# Side-chain replacements in a minibinder for a mannose-6-phosphate isomerase-like protein

The target was a mannose-6-phosphate isomerase-like protein (cupin superfamily) from Alphaproteobacteria.

Target sequence: MRLLLALAGGSLAHFELPAGAVSHAVTHRTVEELWYVVAGAARLWRRAGSEERIEPLAPGTAVTIPLGTAFQFRAEGDEPFAFVAVTMPPWPGADEAVAVEGPWTATVSAGR

Starting binder sequence: QGKQIGTGPFQMMTITPEELAAAIEEAREEFERRKERGELTEEEEEEEEERFLILYLFLAVVRALEKNPKFFFQ

All structures and binding outcomes below were computed, and none was checked by experiment.

1. Met12Leu, in the binder's N-terminal loop, was predicted to be neutral. Leucine lay against the same target residues as methionine (Glu55, Leu57, Thr61 and Val63), suggesting that either nonpolar side chain could cover this patch. The starting design remained the parent sequence.

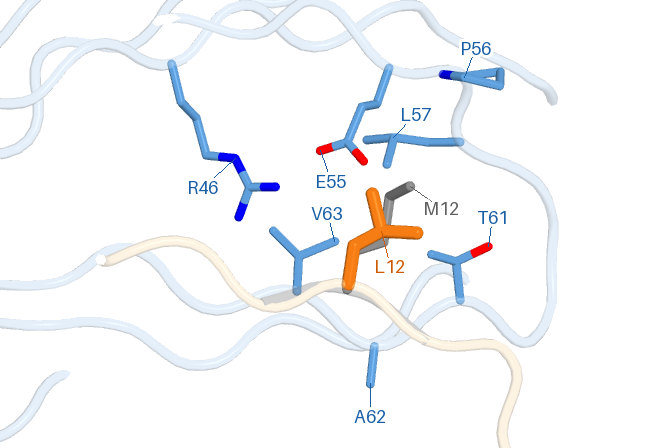
Met12Leu near target Glu55, Leu57, Thr61 and Val63, with the old side chain gray, the new one orange and target residues blue. Only one of the repeated predictions is pictured each time, with dashes for its possible hydrogen bonds; the description keeps to bonds found in a majority of the models.

2. Lys3Asp with Phe73His, in the terminal loops, left predicted affinity about the same. Position 3 made no lasting target contact in either form. His73 formed a hydrogen bond to target Glu16 where phenylalanine had packed, apparently an even exchange. Neither replacement was kept.

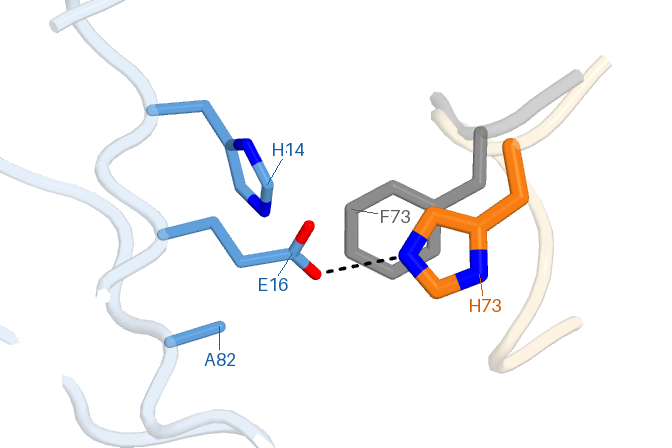
Phe73His with target His14, Glu16 and Ala82.

3. Gly8Ala with Ile54Ala was expected to enhance affinity, and this variant became the parent sequence. Ala8, in the N-terminal loop, only grazed target Arg53. In helix 2, Ile54 had contacted target Leu7, Gly10, Ser11, Val86 and Met88, whereas alanine met only Gly10, and binder Leu57 now reached target Leu7. A smaller side chain may have let the helix settle against the target's strands, although the two replacements were not tested separately.

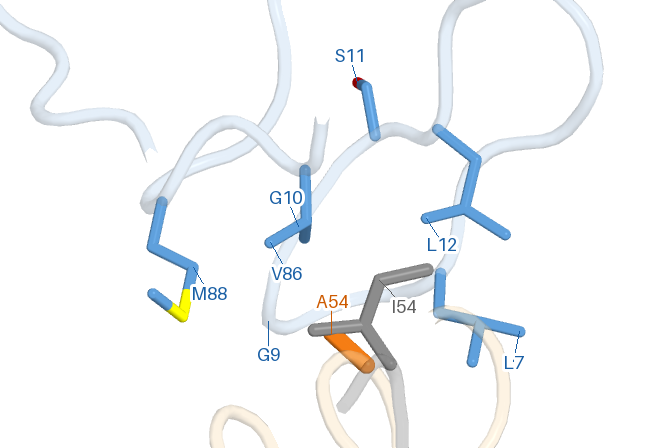
Ile54Ala with target Leu7, Gly10, Ser11, Val86 and Met88.

4. Met12Leu with Leu65Thr ranked about level with the parent sequence and was not retained. Leu12 again reproduced the methionine contacts. In helix 2, Thr65 kept target Val38 but lost Val84, which binder Phe72 picked up, possibly compensating for the shorter side chain.

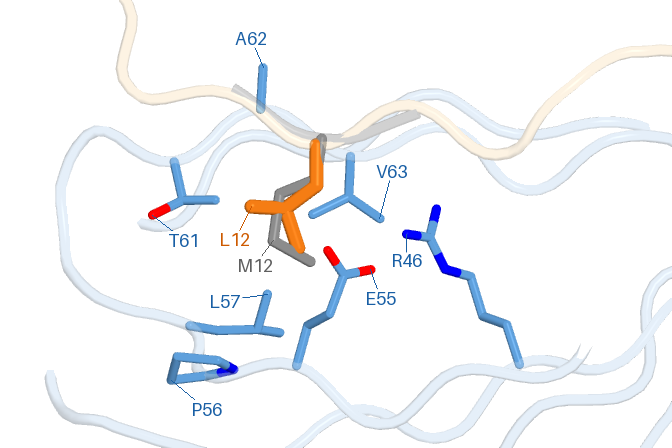
Met12Leu with target Glu55, Leu57, Thr61 and Val63.

5. Predicted affinity decreased with Met12Glu and Phe72Gln, so both were discarded. Glu12 formed salt bridges with target Arg46 and Arg53, but lay near the like charge of Glu55 and gave up Leu57, Thr61 and Val63. In the C-terminal loop, Gln72 lost the packing of phenylalanine on target Leu4 and His14. The new ion pairs probably did not repay the charge repulsion and lost nonpolar contact.

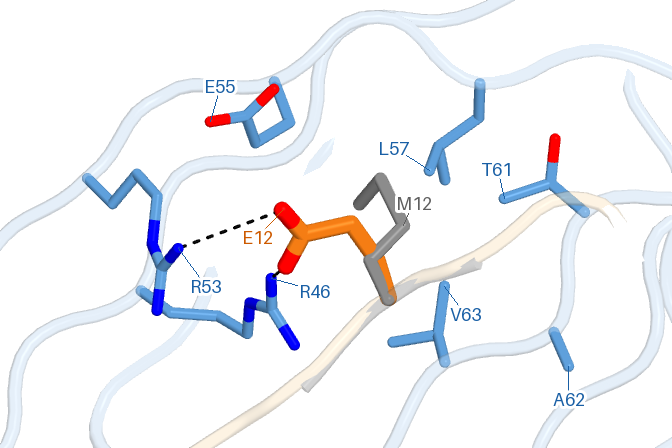
Met12Glu with target Arg46, Arg53, Glu55, Leu57 and Val63.

6. Leu53Met with Leu65Tyr, both in helix 2, was predicted to be neutral and was not adopted. Methionine, like leucine, only brushed target Leu7. Tyr65 kept target Val38 and lost Val84, as threonine had, suggesting that position 65 tolerated varied size and polarity.

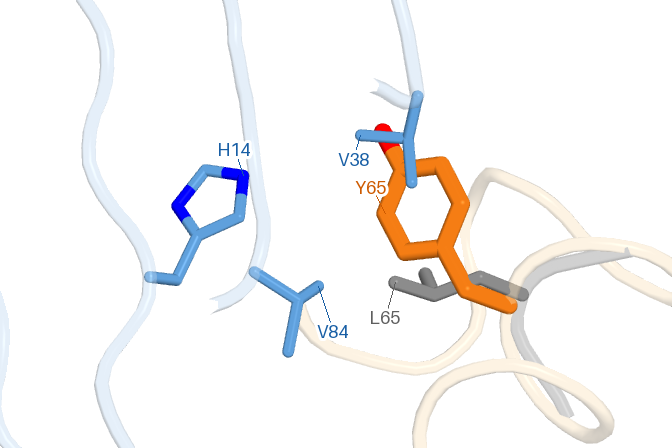
Leu65Tyr with target His14, Val38 and Val84.

7. The variant carrying Glu50Ala and Leu57Ile in helix 2 ranked worse, and the parent sequence stood. Ala50 still touched target Ala8, while Ile57 kept target Leu7 and Leu12 but no longer reached Leu5. Isoleucine branches closer to the backbone and may have fitted this leucine cluster less well. Removal of the Glu50 charge could also have contributed.

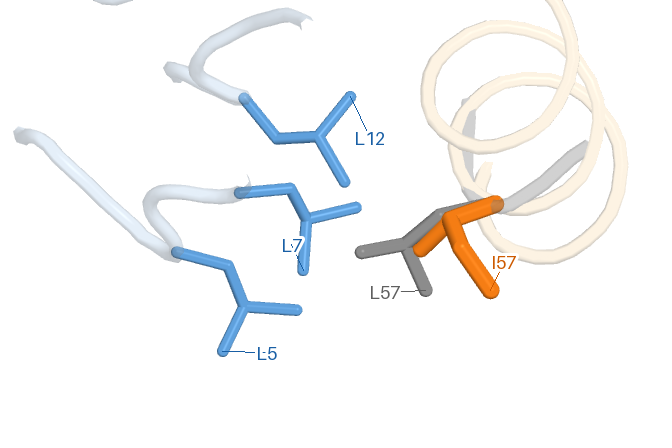
Leu57Ile with target Leu5, Leu7 and Leu12.

8. Gln11Pro, in the N-terminal loop, increased predicted affinity and was carried into the new parent sequence. The Gln11 backbone had hydrogen-bonded to target Arg46 and Thr64, including a backbone-to-backbone bond with Thr64. Proline, which has no backbone NH, kept only a bond to Thr64, and the binding pose shifted.

The loop slid along the target by two residues. Binder Met13 took over the former bonds of Gln11, and Ile15 replaced Met13 in pairing with target Ala62. Binder Met12 moved into the site around target Arg46, Arg47 and Ala48, while Phe10 left it for target Leu34. Proline probably disfavored the old alignment and so promoted a better-fitting one.

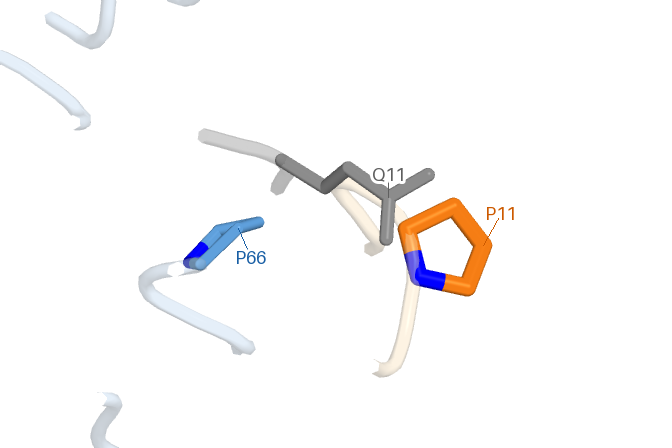
Gln11Pro near target Pro66, with the old binder laid onto the new pose.

9. Glu66Asp, in helix 2, had no clear effect on predicted affinity and was not kept. Aspartate hydrogen-bonded to target Tyr36, which glutamate had scarcely reached, but binder Leu65 lost contact with target Val38. The gain and loss may have cancelled.

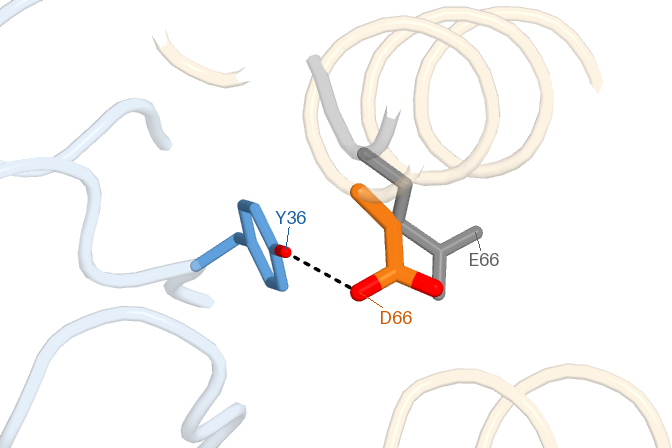
Glu66Asp with target Tyr36.

10. Arg51Gln with Glu66Leu, both in helix 2, was predicted to be strongly deleterious and was rejected. The variant could not be placed reliably on the target. In the parent sequence, Arg51 formed a salt bridge with target Glu32 and lay against Met88, whereas Glu66 made only marginal contact with Tyr36. Loss of the salt bridge was the likelier cause, though it was not isolated.

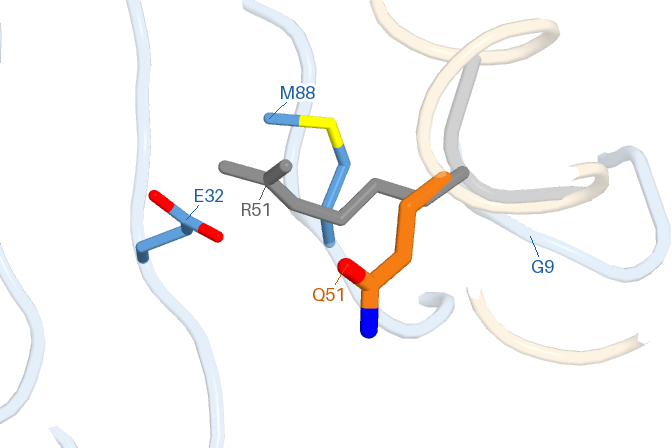
Arg51Gln near target Glu32 and Met88, with the variant laid onto the earlier design's pose.

11. Phe10Trp with Ala54Phe ranked far worse and was dropped. Trp10 kept target Leu34 but lost Thr64. Whereas Ala54 in the current pose touched only target Met88, phenylalanine also met Leu7, Gly9 through Leu12, and Val86. Meanwhile, binder Leu57 lost target Leu5, and binder Thr14 lost target Val63. The added bulk may have gained local contacts at the expense of the overall fit.

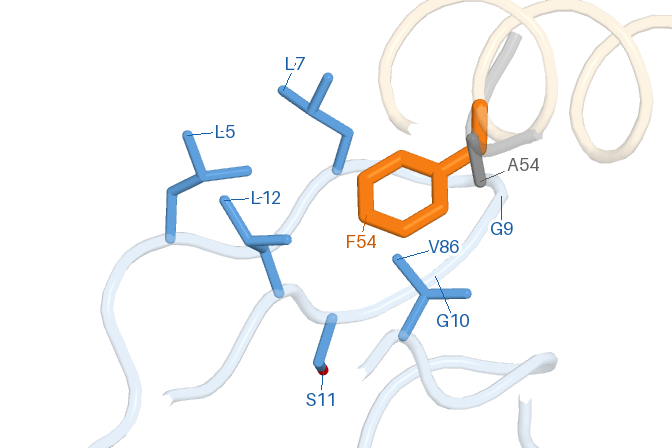
Ala54Phe with target Leu7, Gly9, Gly10, Ser11, Leu12 and Val86.

12. Leu55Phe with Phe73Ser was expected to reduce affinity, leaving the parent sequence in place. In helix 2, Phe55 kept target Met88 and added Leu34. Ser73, however, lost the packing of phenylalanine on target His14 and Val38, although binder Phe72 took up His14. Either loss of the terminal ring or crowding at position 55 could account for the result.

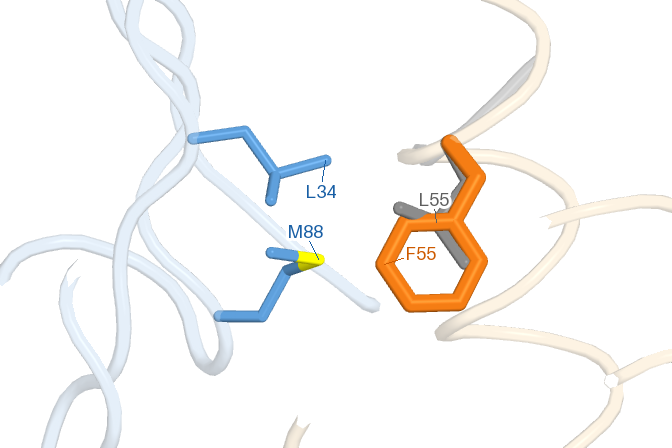
Leu55Phe with target Leu34 and Met88.

13. Predicted affinity decreased sharply with Phe58Met alone, and it was not retained. From helix 2, the Phe58 ring had covered target Leu12, Leu34, Trp35, Tyr36, Val84, Ala85 and Val86. Methionine reached only Leu12, Leu34 and Val86. The pose also shifted, with binder Phe10 returning to target Arg46 and binder Met12 leaving it. A flexible chain apparently could not replace a flat ring on this broad nonpolar surface.

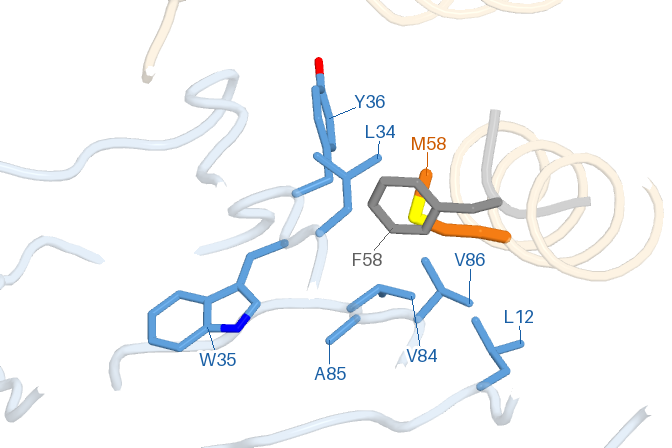
Phe58Met with target Leu12, Leu34, Trp35, Tyr36, Val84, Ala85 and Val86.

14. Ala54Arg with Phe72Ile ranked much worse and was discarded. Arg54 kept target Met88, packed against Gly9 and Gly10, and hydrogen-bonded to the Gly9 backbone. Ile72 contacted target Val38, whereas phenylalanine had only skimmed Arg2. However, binder Phe10, Thr14 and Glu50 lost target Leu34, Val63 and Ala8, respectively. As with phenylalanine, a large residue at position 54 may have disturbed the seating of the binder.

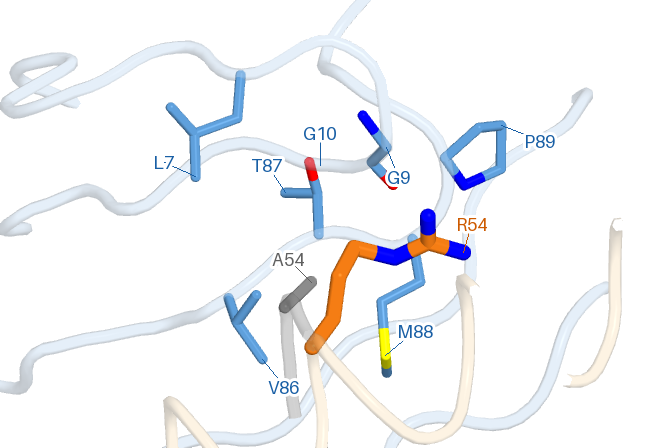
Ala54Arg with target Gly9, Gly10 and Met88.

15. Ala54Arg with Leu55Val was expected to reduce affinity greatly and was also set aside. No dependable binding pose emerged. Both original residues had rested on target Met88, so a long, charged side chain beside a shortened one may have spoiled that fit.

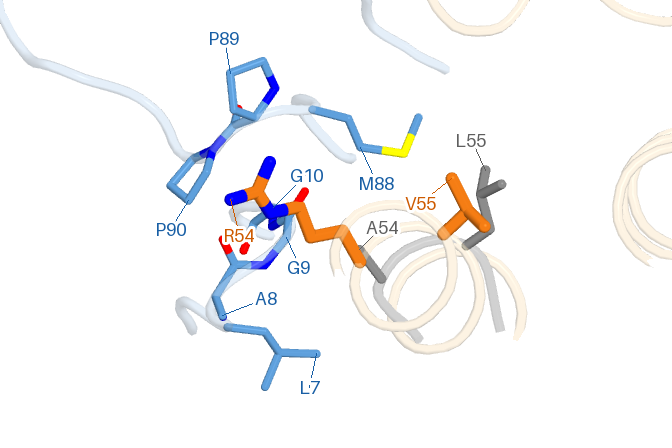
Ala54Arg and Leu55Val near target Gly9, Gly10 and Met88, with the variant laid onto the earlier design's pose.

16. Ala54Lys with Phe58Leu was predicted to be highly deleterious and was not adopted. The modelled pose was too uncertain to assign contacts. The variant placed a long cation where alanine had met target Met88 and removed the ring covering Leu34, Tyr36 and Val86. Earlier variants suggested that either replacement could have been responsible.

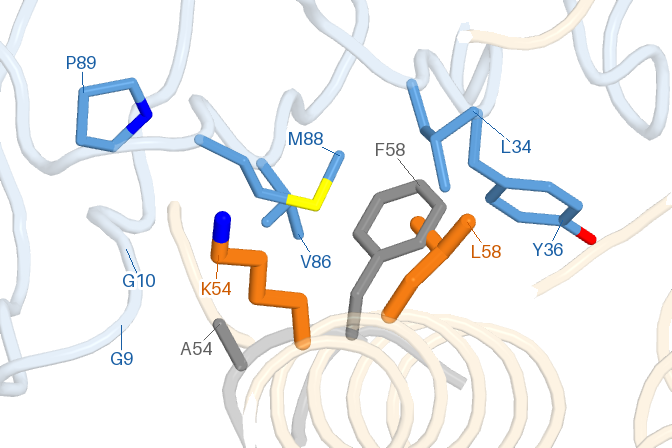
Phe58Leu and Ala54Lys with target Gly9, Gly10, Leu34, Tyr36, Val86 and Met88.

The best design was variant 8, carrying Gly8Ala, Gln11Pro and Ile54Ala. It ranked far better than the starting design, and its interface was predicted with confidence.

Final binder sequence: QGKQIGTAPFPMMTITPEELAAAIEEAREEFERRKERGELTEEEEEEEEERFLALYLFLAVVRALEKNPKFFFQ

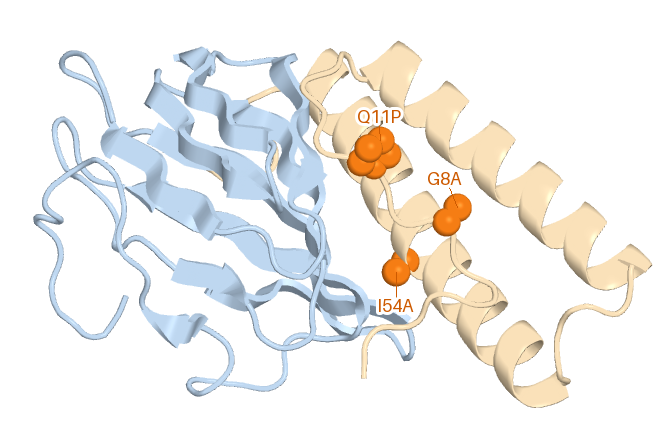
The whole final complex, with the target pale blue, the binder pale orange and side chains that differ from the start as orange spheres.

For this target, the predictions favored a helix seated on the nonpolar face of the strands. Its clearest requirement was an aromatic ring at binder position 58, over target Leu12, Leu34, Tyr36 and Val84 through Val86. Paired replacements gave less direct support for alanine at 54 and leucine at 55 against target Met88, leucine at 57 against target Leu5 and Leu7, and arginine at 51 opposite target Glu32.

The predictions also favored proline at binder position 11, with the Met13 and Ile15 backbones paired to target Thr64 and Ala62, and Met12 packed beside target Arg46 through Ala48. Binder positions 3, 53 and 65 appeared tolerant, at least in the earlier pose. The changes to avoid, on these predictions, were bulky or long, charged residues at 54, nonaromatic residues at 58 and, more tentatively, loss of the Arg51 charge or of nonpolar packing in the terminal loops. Added hydrogen bonds or salt bridges brought no predicted gain when packing was lost with them.